# Designing a minibinder for probable galaptin lec-8

The target is probable galaptin lec-8, from Ecdysozoa.

Target sequence: MHTINSPDVPSAHAIREQLRAGSEIHVRGHVTHKHHKDFSVELLSGPHIVLHVNFRFEHDHIVAMNTCTNGAWGAEIRHHNPLKHHDHFNLSIHVHEGYYHISVNGEHLADFPHRFPVESVQAIGLKGAAHIDEISFSGFEFGVDWNSQHDFGHAGYNSYGTETYVAPVFQETHSYNAYF

Starting binder: MSSSSSSSSSFDKEYSKMFRKEYKKFMKKIRRLLKENGKNKKLSREVLQEMQKNFDEEAAKKFEELKKR

The two are predicted to dock like this:
């Protein structure tokens, strides 16, 4: 098991090992009531958002889920948001062969079918009105640090979630771009 | 020793196979269109986004169909 303690929000963090069926990600924190009226947890591959989980609290009280491929959003899937401002939560993302099983505080929220190869995910992003206590990863073999030993063909996620953030650009000929 | 069963259901594996096959076809089509058009003006960002949205919607339909079986 691997953990990240008290990560900043916003931030993006490398996922040490490659995601596969049986991988689990748990994000524990609480909803804040600040400048943003939502928060998001995202799984990232280069410029792409492979999984976007967005908790909204203002106009609609929903969890919106989507994929963003090189800046182009796909078909949004919506569910009822079980959280209120200041609620503590544990968001669980359990990777299956064909979908993500997503639950909040032990209750099933959604099955999100894969729209992008899950094995391409390299980072997890946190942004918006939440304070995060811990991110934990399980269901890996705890072997080689895949992320640090892999050339992803881009410069990373510097300034993720800020006004100055620019999504990374793949080199056209890089082998990792084959997921695109 | 362990009483654990299989890690995936039949619909899960079936969807995964269908998704990977359709994703390969879709990406091959996108790459072909980009190559044929190069930097010309025939293939707009709006067309690519529409194609992506349609791909997502068809995948969601198939997932729900398989899940209901």
């Amino acid at each position: 098991m691997h953990t990240i303690n008290s990560p900043d929000v916003p931030s993006a963090h490398a996922i040490r090992e490659q995601l596969r069926a049986g991988s689990e990600i748990h994000v524990r924190g609480h909803v804040t009531h600040k400048h943003h009226k939502d928060f998001s947890v995202e799984l990232l591959s280069g410029p792409h958002i492979v999984l976007h989980v967005n908790f909204r609290f203002e106009h609609d009280h929903i969890v919106a889920m989507n994929t963003c491929t090189n800046g182009a959003w796909g078909a949004e899937i919506r569910h009822h948001n079980p959280l209120k401002h200041h609620d503590h939560f544990n968001l669980s993302i359990h990777v299956h062969e064909g979908y993500y099983h997503i639950s909040v505080n032990g209750e099933h929220l959604a099955d999100f079918p894969h729209r992008f190869p899950v094995e391409s995910v390299q980072a997890i992003g946190l942004k918006g009105a939440a304070h995060i206590d811990e991110i934990s990863f399980s269901g890996f073999e705890f072997g080689v640090d895949w992320n640090s030993q892999h050339d992803f063909g881009h410069a990373g996620y510097n300034s993720y979630g800020t006004e100055t953030y620019v999504a990374p650009v793949f080199q056209e000929t890089h082998s990792y771009n084959a997921y695109f | 020793m362990s009483s654990s069963s299989s890690s995936s259901s039949s619909f899960d594996k079936e969807y995964s196979k269908m998704f990977r096959k359709e994703y390969k076809k879709f990406m091959k089509k996108i790459r072909r269109l980009l190559k044929e058009n190069g930097k010309n003006k025939k293939l707009s960002r709006e067309v690519l986004q529409e194609m992506q949205k349609n791909f997502d919607e068809e995948a969601a339909k198939k997932f729900e169909e398989l899940k209901k079986r």

All structures and outcomes here come from computer predictions of the interface, not from measurements.

## Variant 1

Problem: The starting binder is the first reference. Its Tyr15 touches target Gly98 and Pro113 and hydrogen-bonds to the His114 backbone, Ser16 bonds to the target's Glu97 backbone, and Phe55 grazes target Arg115. Is Tyr15Leu with Ser16Arg and Phe55Trp a predicted downgrade?

Solution: Yes, a large one, with no reliable binding pose. Leucine cannot make tyrosine's side-chain hydrogen bond and arginine may crowd serine's site, but the effects cannot be separated.

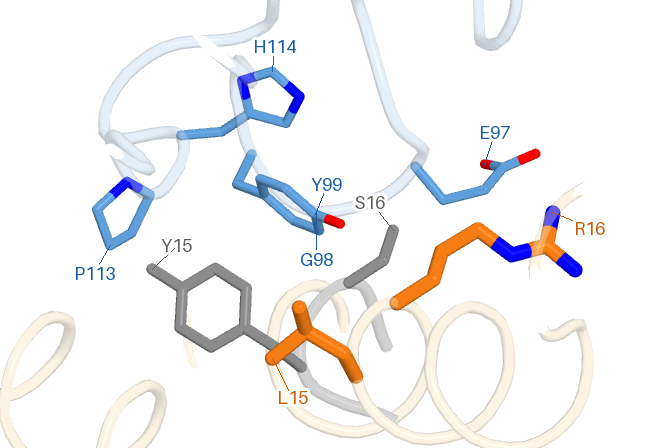
Tyr15Leu and Ser16Arg near target Glu97, Gly98, Pro113 and His114, with old side chains gray, new ones orange and target residues blue. Throughout, dashed lines are the polar contacts of just the one model drawn; the text goes by what most predictions agree on, which may be fewer bonds.

## Variant 2

Problem: Binder Ser8 has no steady partner, Asp12 bonds to the backbone of target Glu97 and Gly98, and Phe19 lies against target His114, Arg115 and Phe116. After Ser8Thr, Asp12Glu and Phe19Lys, does predicted binding go down?

Solution: Yes, steeply. Thr8 reaches target Glu97 and Glu12 keeps both backbone bonds, but Lys19 touches only target Arg115. Replacing a well-packed ring with a positive charge beside arginine is the likeliest cost.

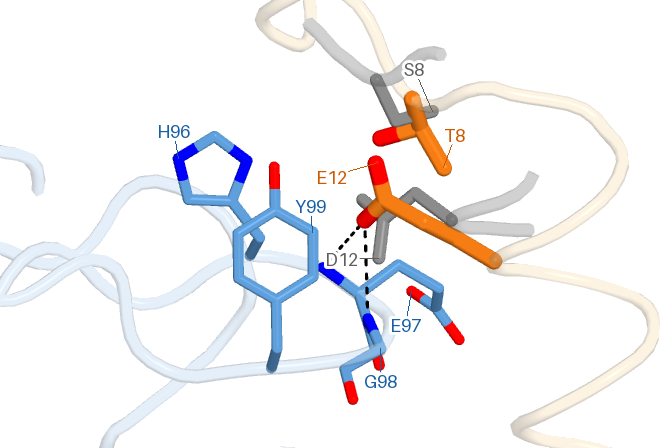
Asp12Glu and Ser8Thr beside target His96 through Tyr99.

## Variant 3

Problem: Binder Phe11 rests on target Tyr99, and Lys67 forms a salt bridge with target Asp111. How would Phe11Tyr and Lys67Pro change the interaction?

Solution: They are predicted to weaken it greatly, leaving the docking uncertain. Proline removes the charge and may disturb the end of the binder's second helix, though the added hydroxyl at 11 could also matter.

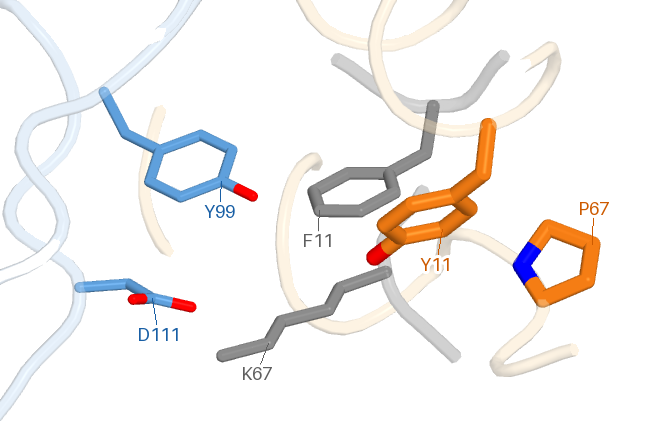
Phe11Tyr and Lys67Pro with target Tyr99 and Asp111.

## Variant 4

Problem: Binder Phe19 covers target His114 through Phe116, Arg31 bonds to the target's Phe180 backbone, and Phe63 contacts target Tyr99, Asp111 and Pro113. Might Phe19Trp, Arg31Glu and Phe63Val be expected to bind more poorly?

Solution: Yes, much poorer binding is expected, and no clear pose emerges. Tryptophan may be too bulky for one site and valine too short for the other.

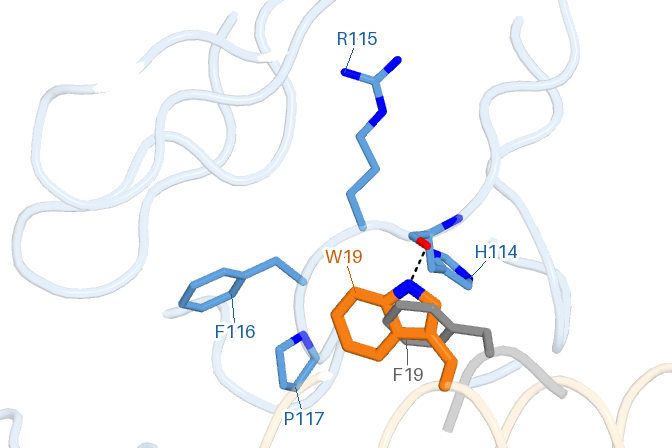
Phe19Trp against target His114 through Pro117.

## Variant 5

Problem: Binder Arg31 bonds to target Phe180, Gln52 brushes target Thr69, and Phe63 meets target Tyr99, Asp111 and Pro113. Would Arg31Met, Gln52Ile and Phe63Tyr make the binder better?

Solution: Probably not; the prediction is worse. Met31 contacts target Tyr179 and Ile52 target Thr69. However, Tyr63 loses target Asp111, binder Lys67 loses its salt bridge, and binder Phe11 leaves target Tyr99. The extra hydroxyl may unsettle this cluster.

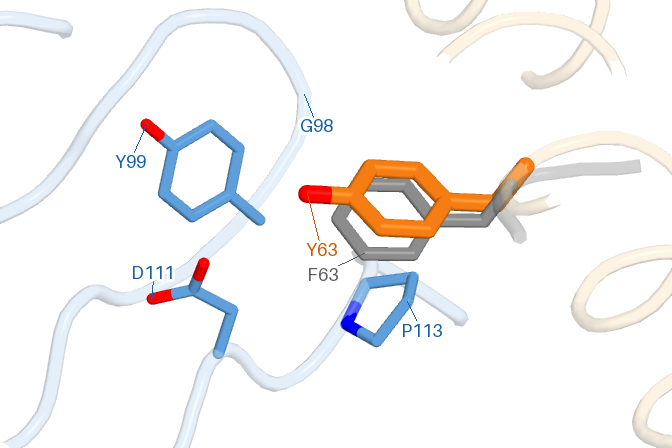
Phe63Tyr among target Gly98, Tyr99, Asp111 and Pro113.

## Variant 6

Problem: Binder Asp12 bonds to the backbone of target Glu97 and Gly98, while Tyr23 sits on target Pro117. Should Asp12Gln with Tyr23Phe count as a predicted downgrade?

Solution: No, it is essentially a lateral move, and the reference stays. Gln12 preserves both bonds and Phe23 adds target Phe116, while binder Phe11 and Ser16 lose their contacts. Neither the charge at 12 nor the hydroxyl at 23 seems essential.

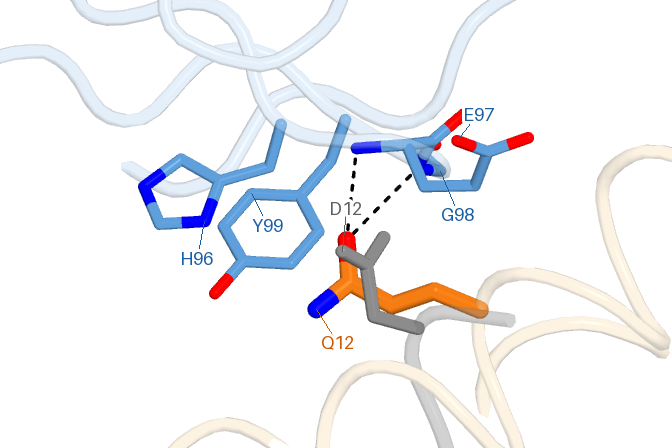
Asp12Gln beside target His96 through Tyr99.

## Variant 7

Problem: Binder Lys13 touches target Glu97, Phe19 covers target His114 through Phe116, and Lys67 pairs with target Asp111. Does predicted binding fall after Lys13Met, Phe19Tyr and Lys67Glu?

Solution: Yes, sharply, and the model finds no dependable pose. Glu67 would face a like charge, and the site around binder position 19 may not accommodate a hydroxyl.

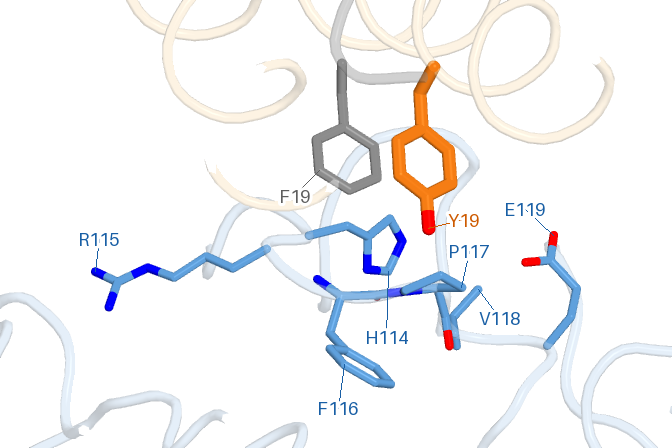
Phe19Tyr with target His114 through Glu119.

## Variant 8

Problem: Binder Asp12 and Tyr15 bond to the target backbone at Glu97, Gly98 and His114, and Tyr23 contacts target Pro117. What would Asp12Lys, Tyr15Leu and Tyr23Gly do to the interaction?

Solution: They would weaken it severely in the prediction, with no settled pose. Lysine and leucine probably forfeit the backbone bonds, while glycine removes a ring and tends to loosen helices.

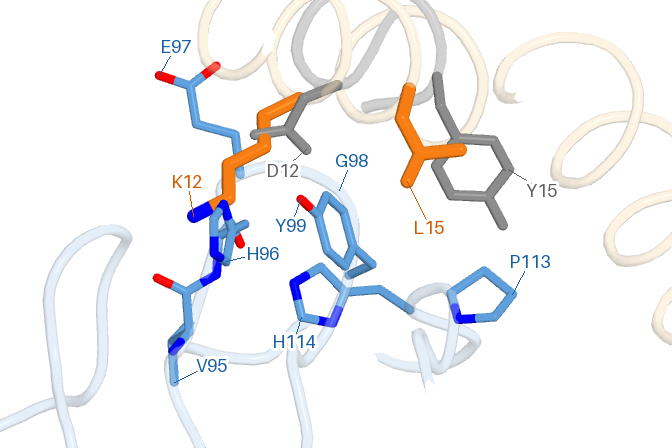
Asp12Lys and Tyr15Leu, overlaid on the reference pose, near target Glu97, Gly98, Pro113 and His114.

## Variant 9

Problem: Binder Asp12 bonds to target Glu97 and Gly98, while Phe19 and Tyr23 together cover target His114 through Pro117. Might Asp12Asn, Phe19Ser and Tyr23Phe bind more poorly?

Solution: Yes, far poorer binding is expected, without a trustworthy pose. Tyr23Phe appears tolerated in variant 6, so suspicion falls mainly on Ser19, which is too small to replace a ring's packing.

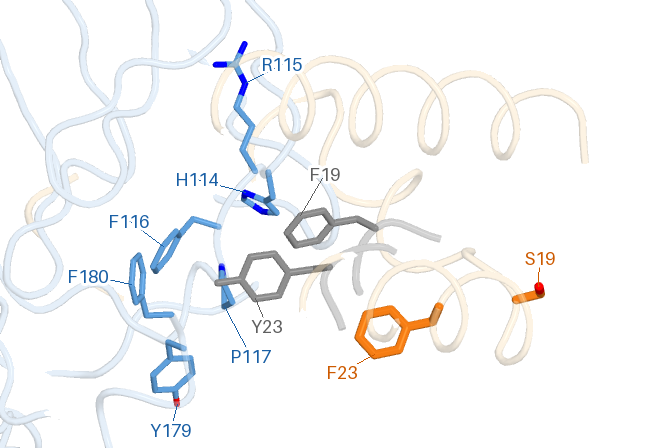
Tyr23Phe and Phe19Ser, overlaid on the reference pose, near target His114 through Pro117 and Phe180.

## Variant 10

Problem: Binder Arg20 forms a salt bridge with target Glu119, and Phe63 nestles against target Tyr99, Asp111 and Pro113. Would Arg20Asn and Phe63Lys improve the binder?

Solution: Probably not; the prediction is much worse and the pose unresolved. Asparagine cannot form the salt bridge, and lysine probably suits the target's tyrosine and proline rings poorly, despite the nearby aspartate.

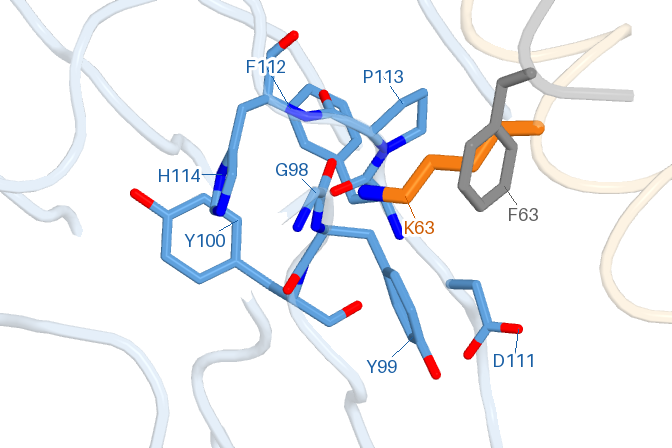
Phe63Lys, overlaid on the reference pose, near target Tyr99, Asp111 and Pro113.

## Variant 11

Problem: Binder Tyr15 and Phe19 span target Pro113 through Phe116, with Tyr15 also bonding to the backbone there. Is Tyr15His with Phe19His a predicted step down?

Solution: Yes, a big one, with no convincing pose. Histidine is smaller and more polar than either residue, so simply keeping aromatic rings seems insufficient.

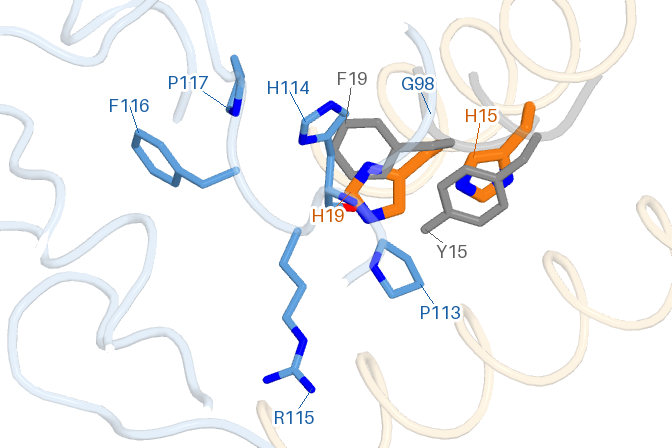
Phe19His and Tyr15His against target Gly98 and Pro113 through Pro117.

## Variant 12

Problem: Binder Arg20 pairs with target Glu119, Lys53 skims target Ala75, and Phe63 contacts target Tyr99, Asp111 and Pro113. After Arg20Ser, Lys53Val and Phe63His, does predicted binding drop?

Solution: Yes, it drops. Val53 settles on target Gly74 and Ala75, but Ser20 has no steady partner and His63 retains only target Pro113. The new packing apparently cannot repay those losses.

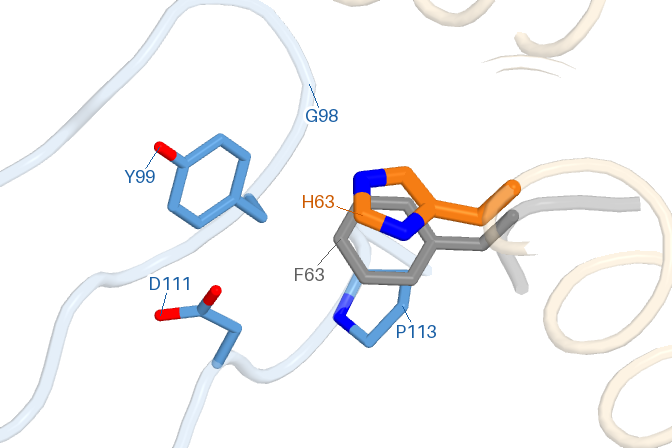
Phe63His near target Gly98, Tyr99, Asp111 and Pro113.

## Variant 13

Problem: Binder Asp56 forms a salt bridge with target Arg115 and bonds to the Ala75 backbone, while Ala60 makes no lasting contact. How would Asp56Thr and Ala60Leu change the interaction?

Solution: They are predicted to strengthen it, and this variant becomes the reference. Thr56 still touches target Arg115, Leu60 reaches target Ile77 and Pro113, and binder Ile30 gains target Phe180. Covering a nonpolar patch plausibly outweighs the lost salt bridge, although neither change is tested alone.

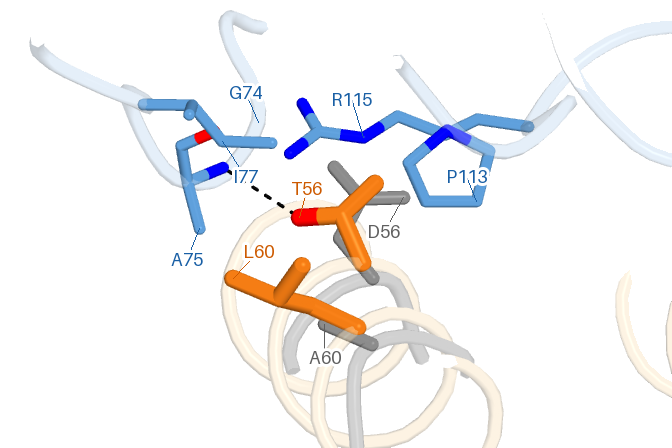
Asp56Thr and Ala60Leu with target Ala75, Ile77, Pro113 and Arg115.

## Variant 14

Problem: In the new reference, binder Asp12 still bonds to target Glu97 and Gly98, and Phe19 covers target His114 through Pro117. Might Asp12Leu and Phe19Met be expected to bind more poorly?

Solution: Yes, far more poorly, with the predicted placement left in doubt. Leucine has no polar group for those backbone bonds, and flexible methionine may be a poor substitute for a flat ring.

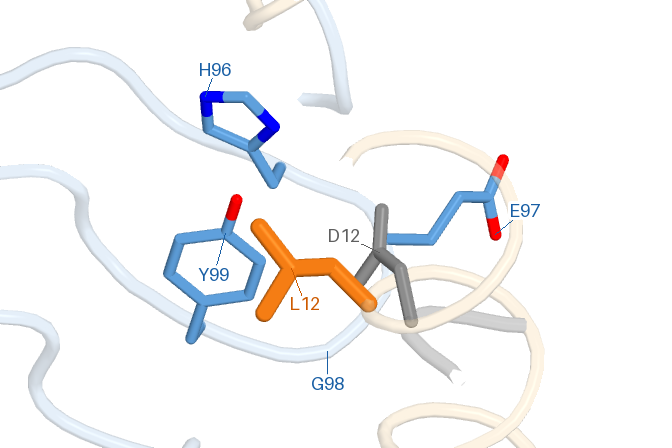
Asp12Leu, overlaid on the reference pose, beside target His96 through Tyr99.

## Variant 15

Problem: Binder Lys13 now only grazes target Glu97, and Lys53 brushes target Trp73 and Gly74. Would Lys13Glu and Lys53Arg make the binder better?

Solution: Probably not; the prediction looks unchanged, so the reference stays. Both new side chains make only glancing contacts, which may explain why even a charge reversal is tolerated.

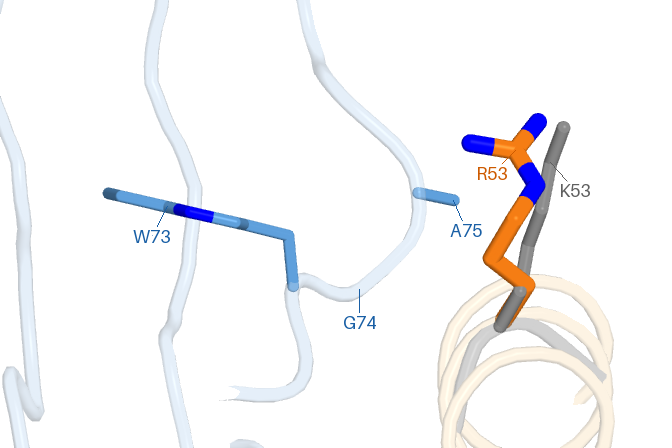
Lys53Arg near target Trp73, Gly74 and Ala75.

## Variant 16

Problem: Binder Phe19 covers target His114 through Pro117, Ile30 touches target Phe180, and Leu48 has no consistent partner. Should Phe19Met, Ile30Val and Leu48Ile count as a predicted downgrade?

Solution: Yes, a severe one, with no credible pose. The changes at 30 and 48 are conservative, and Met19 also appears in variant 14, so losing the ring is the leading suspect.

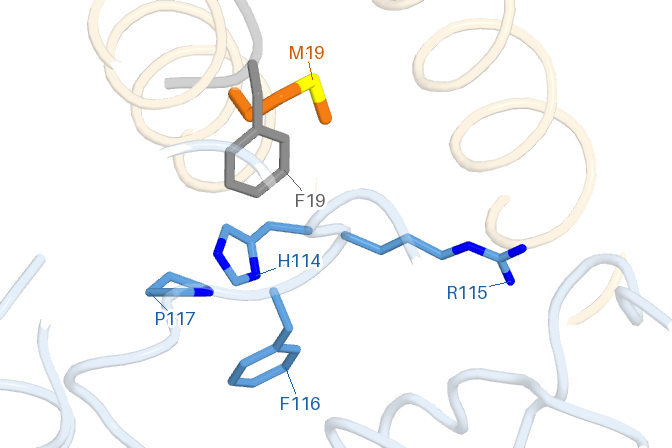
Phe19Met against target His114 through Pro117.

## Variant 17

Problem: Binder Phe26 makes no steady target contact, Arg45 skims target Asn70 and Gly71, and Phe55 grazes target Arg115. Does predicted binding go down after Phe26His, Arg45Gln and Phe55Tyr?

Solution: No, it goes up instead, and all three changes enter the reference. Gln45 bonds to the backbone of target Asn70 and Gly71, and Tyr55 to that of target Arg115. Binder Leu48 and Gln52 gain packing on target Ala72 and Trp73, respectively. Turning glancing contacts into hydrogen bonds probably helps. His26 still has no target partner, so contacts do not reveal its role.

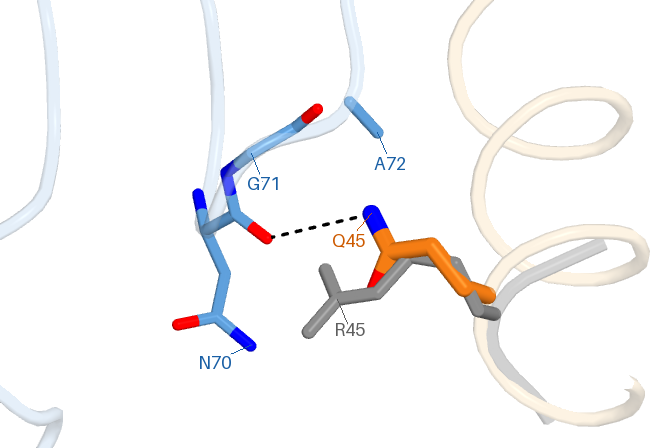
Arg45Gln beside target Asn70, Gly71 and Ala72.

## Variant 18

Problem: Binder Tyr23 now contacts target Phe116, Pro117 and Phe180. Binder Gln49 bonds to the target's Trp73 backbone and Gln52 to target Thr69. How would Tyr23Met, Gln49Phe and Gln52Leu change the interaction?

Solution: They are predicted to weaken it greatly, and no firm pose remains. Nonpolar side chains cannot replace the glutamines' hydrogen bonds, and methionine may pack less well than the ring.

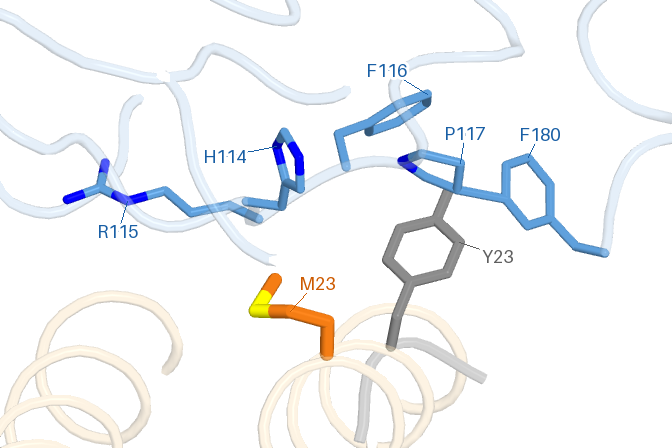
Tyr23Met, overlaid on the reference pose, near target Phe116, Pro117 and Phe180.

## The final design

Variant 17 is the best overall, carrying Phe26His, Arg45Gln, Phe55Tyr, Asp56Thr and Ala60Leu. It is predicted to bind far better than the starting design, with a confidently modelled interface.

Final sequence: MSSSSSSSSSFDKEYSKMFRKEYKKHMKKIRRLLKENGKNKKLSQEVLQEMQKNYTEEALKKFEELKKR

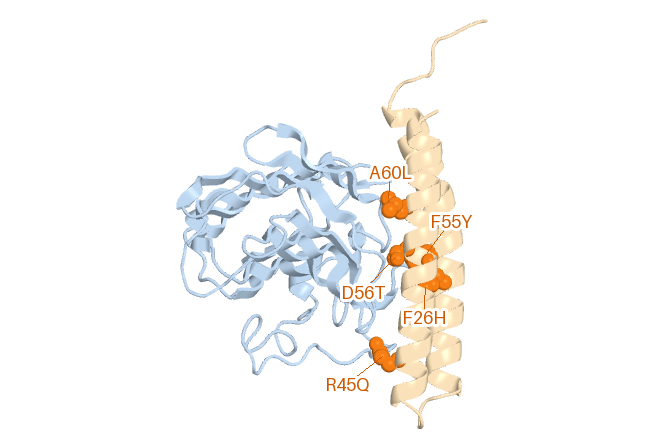
The final complex, with the target pale blue, the binder pale orange and side chains that differ from the start as orange spheres.

## What this target wants

The predictions favor phenylalanine at binder position 19, against target His114 through Pro117, and at 63, against target Tyr99, Asp111 and Pro113. Every variant replacing either fares worse, though always alongside other changes. They also favor binder Tyr15 beside target His114, an aromatic ring at 23, and leucine at 60 on target Ile77 and Pro113, paired with threonine at 56.

Around this packing, the predictions favor hydrogen bonds, mostly to the target's backbone: aspartate or glutamine at binder position 12, serine at 16, glutamines at 45, 49 and 52, and tyrosine at 55. Binder Arg20 and Lys67 supply salt bridges to target Glu119 and Asp111, while positions 13 and 53 appear permissive.

The changes to avoid, on these predictions, are those that shrink, enlarge or add polarity to the two key phenylalanines, remove the remaining salt bridges, or swap hydrogen-bonding side chains for nonpolar ones.